# Side-chain swaps in a minibinder against SsrA-binding protein

A phenylalanine on a strand of SsrA-binding protein offers an aromatic surface in a site rich in arginine and lysine. The binder modelled against this target is a 65-residue protein with three helices. All structures and effects on binding described here come from computation rather than measurement.

Target sequence: MNQKKAKLKQKKSKLDQNPSRNERRLRVIADNRKARFDFEIIDTIEAGVVLTGTEIKSIRAGRINIRDAYAQIRNEEMWLQNLHISSWSSAGRLNNHDPIRSRKLLMRRSQILDLATQSAQKGLTLVALKVYIKGHFAKVELALAKGRRRYDKRKVIMQRETDREIARAIRHRQF

Starting binder: MSEEDFSEEALEELEVFEEVMEYLAKGEREEMYELLEEEGELDEDDPEEDELLIKWLIETFKIWQ

In silico complex, binder last:
């Protein structure tokens, strides 16, 4: 069994000589559609999420909720709040995680300081847009964002409905 | 949404992750680097991203145990 995996790994290494490997290996676990509707996105940045062993299993199974997830800077570190990762059912209570615990994010210190300055000066928030697996490891896409007014949300709703109606008409009338 | 709904991709990802954690636990850093390279997680053209990955793995290992 182990010998077969070693041979497969050797074949993989020959195929992995491409310089842009990270762009090809994204598996989206959750997408925060509510945040994209509620906020105007000014900028985005990727961060690693520090997870426990039971959290890593739950997130790979897709058992997360990011609808209300946001980031805060505390003591020059970035922290992800309100990310719900369901308990891992086979681990028992003592070996399981708190589903809503604060989670440390890893990114360059210069990025953390820049985001702190922009957030403080402009009253902007940091929201979680996506959680995904990049290669073999979990990442989050954060957005520097500001809330939308009701008029702006109405325009987004109407445009989405029109686009769906056009796509549906094309599909039904193509022949 | 059962535990049996894991894709083959998710199982393979977890297997590599668990192997990395085992190398870290044994202090076998060179073997960890070789595995990451074989799996395509390292990029010579983006060493800053590789440094962030290693830092992420070390921080994760601290709370893994």

That phenylalanine is target F137, and in the starting model binder F17, L36, E41, L53, W56 and L57 gather around it. Binder helix 1 also meets target R27, K57 and R60, while helix 3 runs past target G48 to T52 and L106 to R108. Each trial modifies the baseline, the best design so far, and is compared with it.

## Trial 1: L52→F

Swapping L52→F in helix 3 is expected to reduce affinity. The leucine rests against target M107, whereas the phenylalanine variant cannot be placed reliably on the target. The ring may be too bulky, but there are no dependable contacts to confirm this.

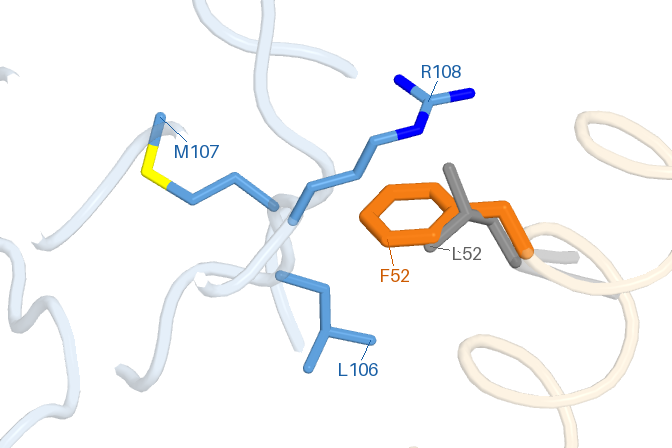
L52→F near target L106, M107 and R108, with the old side chain gray, the new one orange and target residues blue. Each close-up shows one of several predicted models, with close polar atoms joined by dashes; the text goes by what most predictions agree on, which may be fewer bonds.

## Trial 2: M1→E

With M1→E at the binder's N-terminus, predicted affinity is about unchanged. Methionine grazes target R63, and glutamate instead hydrogen-bonds to target S89. A bond made from a presumably mobile chain end may be worth little. The baseline stays.

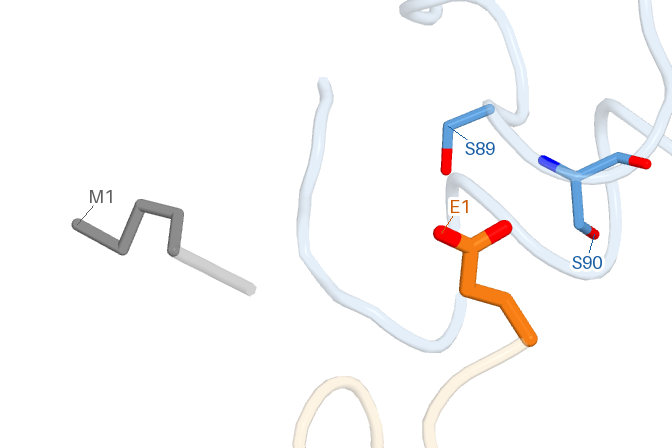
M1→E near target S89 and S90, with the old binder laid onto the new pose.

## Trial 3: L35→K

The helix 2 swap L35→K is computed to be roughly neutral and is not kept. Neither side chain holds a persistent contact with the target, which probably explains why a charge can replace a hydrocarbon here.

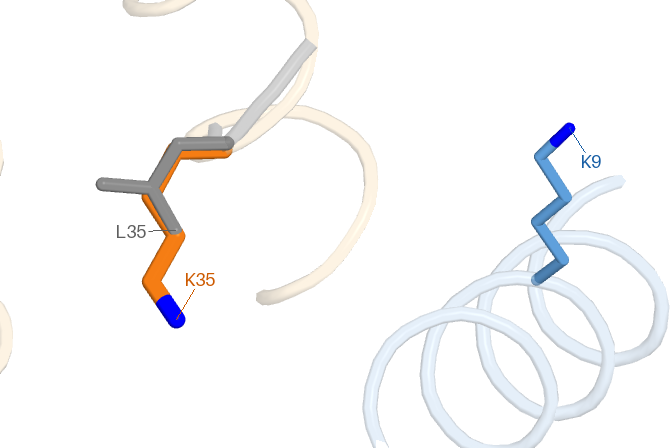
L35→K, shown with target K9.

## Trial 4: M1→E and W56→Q

When M1→E is combined with W56→Q in helix 3, the modelled interface improves greatly. Binder E1 only brushes target S90, and that swap was neutral alone, so the gain most likely comes from position 56.

Tryptophan there lies against target G48, V49, L106 and F137 and hydrogen-bonds to the V49 backbone. Glutamine gives up F137, keeps the rest, and adds hydrogen bonds to target K139 and the backbone of A138. An indole NH can only donate, while an amide both donates and accepts, so glutamine plausibly satisfies more of the polar groups on these strands.

Elsewhere, salt bridges form from binder E3 to target K57 and from binder E9 to target R27, while binder L14, E59 and W64 lose some packing. Both swaps enter the baseline.

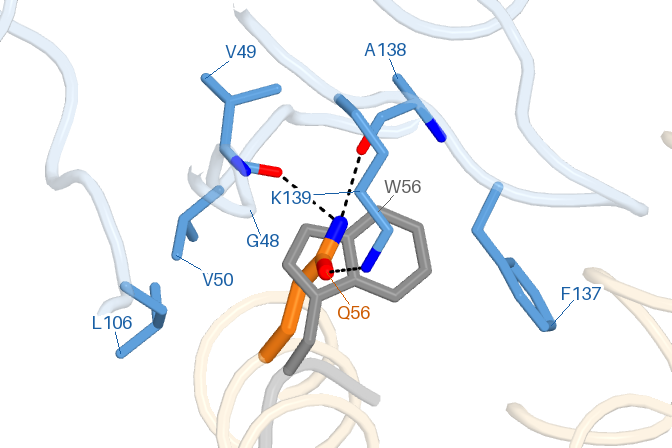
W56→Q among target G48, V49, L106, F137, A138 and K139.

## Trial 5: A10→D

In helix 1, A10→D is expected to hurt binding. Alanine sits against target R60, and aspartate forms salt bridges with both R60 and R27. However, binder E9 and E13 lose their own bridges to R27, and binder Q56 loses its bond to target A138. The added carboxylate seems to compete for an arginine that already has partners.

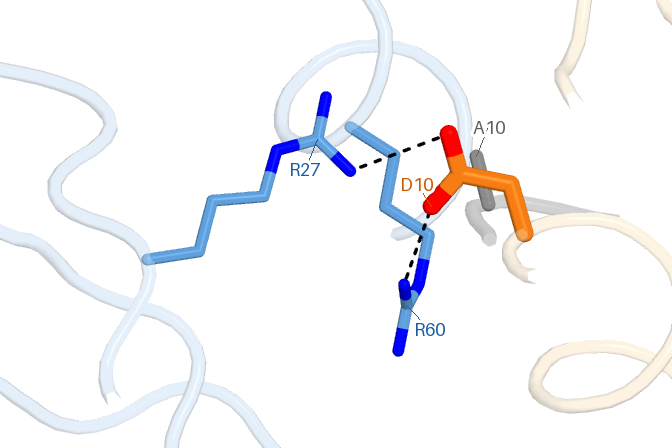
A10→D beside target R27 and R60.

## Trial 6: L14→F

One helical turn along, L14→F is computed to be unfavorable. Leucine contacts target R60, and the larger ring reaches I56 and K57 as well, but the bridge from binder E9 to target R27 disappears. Accommodating the ring may disturb the seating of helix 1.

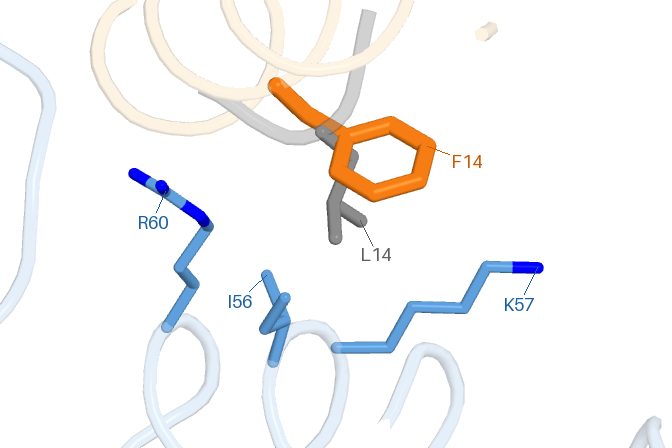
L14→F with target I56, K57 and R60.

## Trial 7: I63→L

Near the end of helix 3, I63→L makes little difference to expected affinity. Isoleucine touches target V50, L51 and T52, and leucine retains V50 and T52. This patch appears to accept either isomer, and the baseline keeps isoleucine.

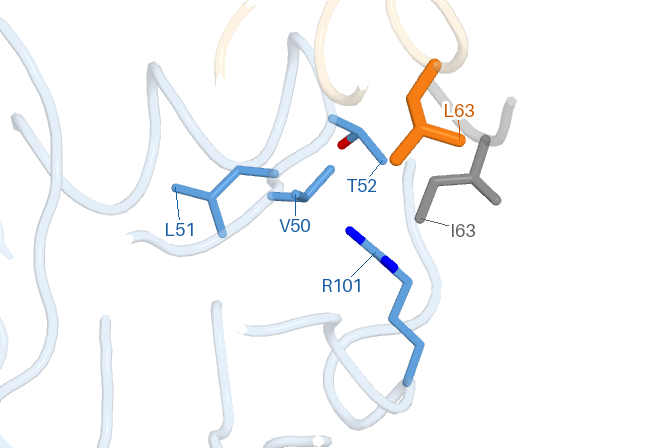
I63→L with target V50, L51, T52 and R101.

## Trial 8: E41→G

The modelled interface deteriorates with E41→G, in the loop after helix 2. Glutamate forms a salt bridge with target R24, hydrogen-bonds to the backbone and side chain of H136, and leans on H136 and F137. Glycine maintains none of these contacts and may also loosen the loop.

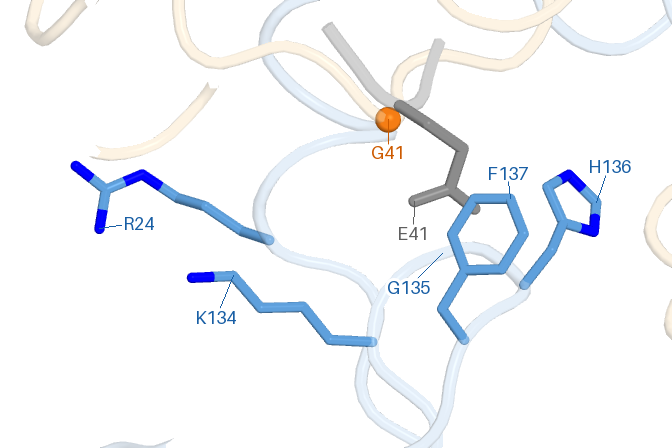
E41→G near target R24, H136 and F137.

## Trial 9: L36→A

The swap L36→A in helix 2 is expected to reduce affinity sharply. Leucine reaches target F137, while alanine has no lasting target contact. Binder E3 and E9 also lose their salt bridges. The shorter side chain probably leaves a gap in the hydrophobic cluster around the target's ring.

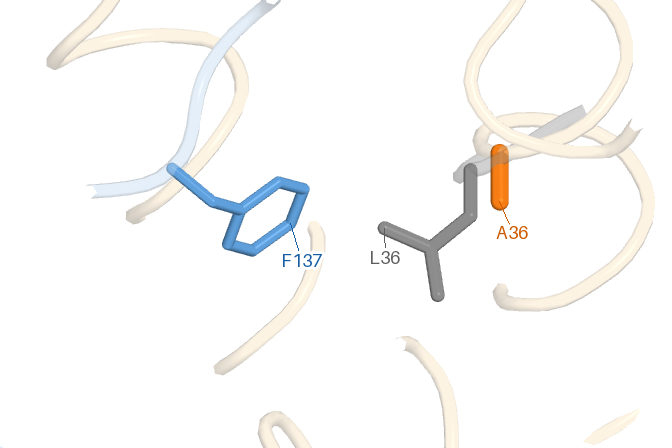
L36→A, shown with target F137.

## Trial 10: A10→D and L14→F

Together, A10→D and L14→F are computed to be strongly unfavorable. In place of the original contacts with target R60 alone, aspartate again pairs with R27 and R60, and phenylalanine spreads over I56, K57 and R60. Binder E9 and E13 lose target R27, and binder E41 loses a hydrogen bond to target H136. Each swap was unfavorable alone, and their costs appear to accumulate.

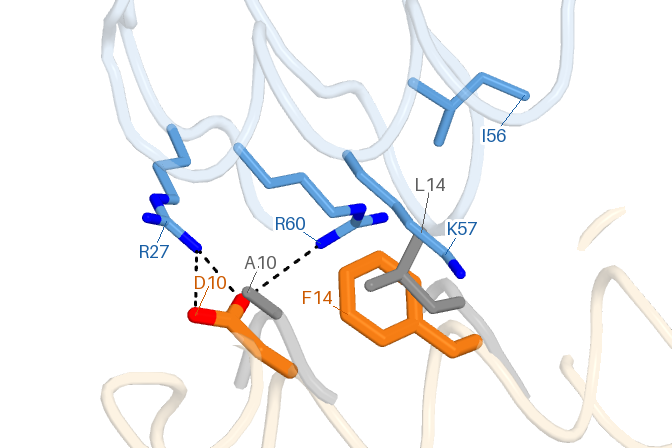
A10→D and L14→F with target R27, I56, K57 and R60.

## Trial 11: L53→P

With L53→P in helix 3, the modelled interface deteriorates badly. Leucine presses against target F137, but proline only skims F137 and R21. Proline also lacks the backbone NH used in helical hydrogen bonding, so it may distort the helix that carries binder Q56.

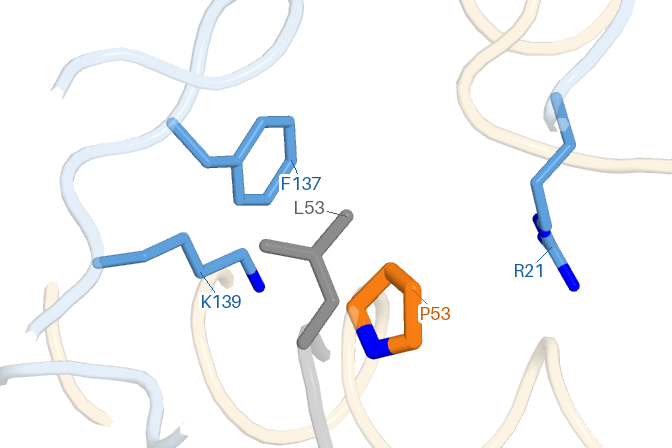
L53→P near target R21, F137 and K139.

## Trial 12: L14→W

Back in helix 1, L14→W is expected to reduce affinity. Like phenylalanine, tryptophan extends the contact from target R60 to I56 and K57. Meanwhile binder E9 loses its salt bridge to target R27, and binder E13 comes away from target H136. Again, a ring seems to gain surface at its neighbors' expense.

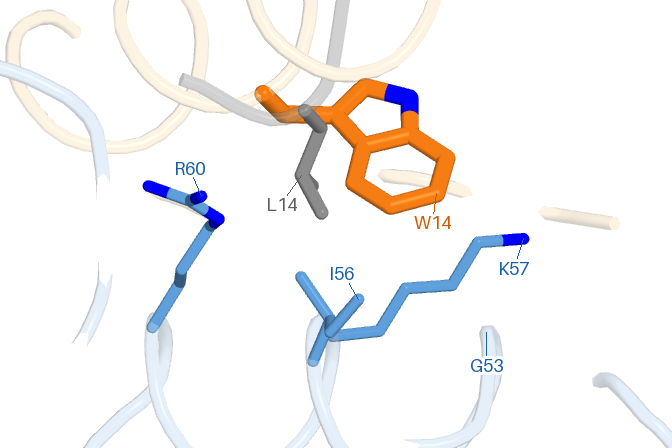
L14→W with target G53, I56, K57 and R60.

## Trial 13: L14→V

Shrinking the same side chain with L14→V is expected to hurt binding severely. Valine still touches target R60, but binder F6 loses its packing against K57 and R60, and binder E3 loses its bridge to K57. Valine is shorter than leucine and, being β-branched, less suited to a helix. Since larger residues also fare worse, leucine's particular size and shape seem to matter.

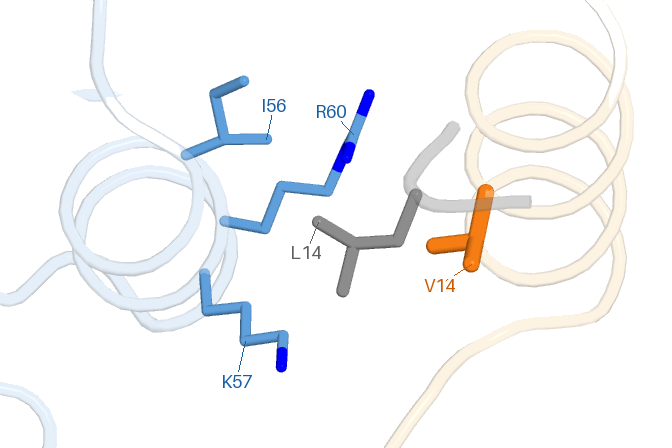
L14→V beside target I56, K57 and R60.

## Trial 14: T60→S

The helix 3 swap T60→S is expected to enhance affinity. Threonine makes only glancing contact with target V50, L51 and I56, and serine with V50 and L51. The clearer change is at binder L14, which now lies against target I56 and K57 as well as R60. Removing a methyl group may let helix 1 settle closer, this time with the salt bridge from binder E9 intact. The swap joins the baseline.

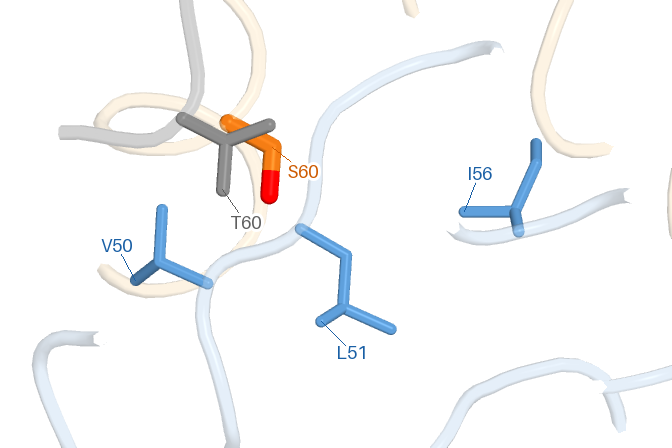
T60→S near target V50, L51 and I56.

## Trial 15: E13→F

In helix 1, E13→F is computed to be highly unfavorable. Glutamate forms salt bridges with target R27 and R60 and touches H136. Phenylalanine contacts target I56, R60, I133, H136 and F137, and the binder shifts on the target. The wider nonpolar contact apparently cannot make up for the charge pairing that helped position this helix.

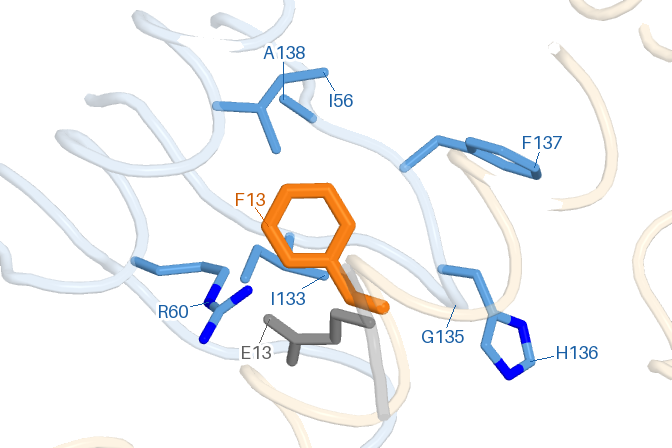
E13→F among target I56, R60, I133, H136 and F137.

## Trial 16: E1→H and E38→F

Pairing E1→H at the N-terminus with E38→F in helix 2 is expected to hurt binding. Position 1 loses its faint contact with target S90, and position 38 trades a light touch on target K12 for packing against K11. Binder E9 also loses its bridge to target R27, and binder A10 its contact with R60. Removing negative charge near a basic target may be costly, but the effects of the two swaps cannot be separated.

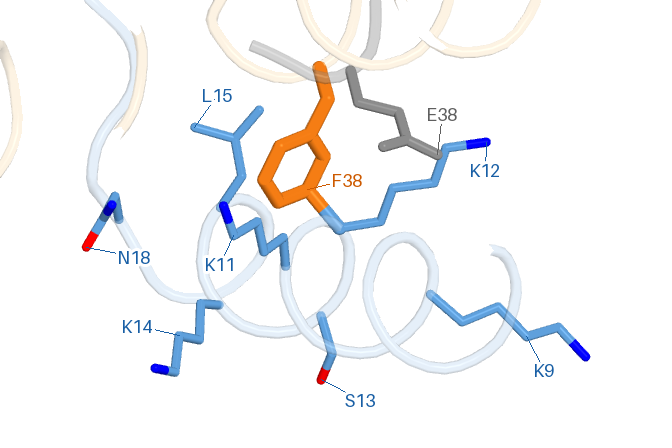
E38→F near target K11 and K12.

## What this target wants from a binder

The best design overall carries M1→E, W56→Q and T60→S. Its interface is modelled with confidence, and its predicted binding is far better than that of the starting design.

Final binder: ESEEDFSEEALEELEVFEEVMEYLAKGEREEMYELLEEEGELDEDDPEEDELLIKQLIESFKIWQ

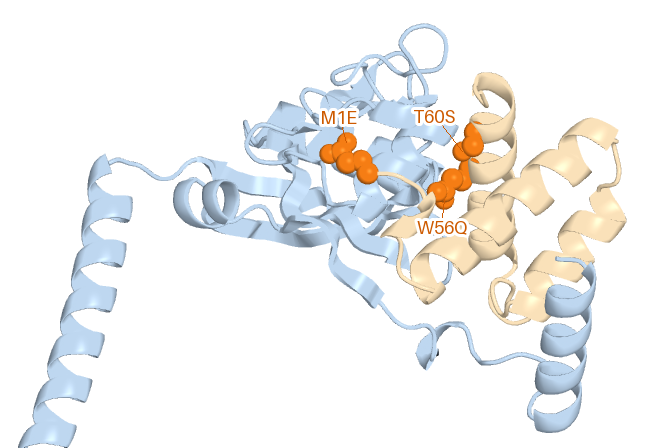
The final complex, with the target pale blue, the binder pale orange and the side chains changed by M1→E, W56→Q and T60→S as orange spheres.

The predictions favor a hydrophobic cluster around target F137, supplied by binder F17, L36, L53 and L57, with well-placed polar groups beside it. Glutamine at binder position 56 hydrogen-bonds to the target's strands, glutamate at 41 holds target R24 and H136, and glutamate at 13 pairs with target R27 and R60. Leucine is the best residue tried at binder position 14, and serine is preferred to threonine at 60. Positions 1, 35 and 63 tolerate the single swaps tried there.

The predictions disfavor trimming binder L36 or E41, placing proline at 53, crowding the acidic face of helix 1 with aspartate at 10, and putting aromatic rings at 13, 14 or 52. On this target, a new contact has to be weighed against the existing ones it displaces.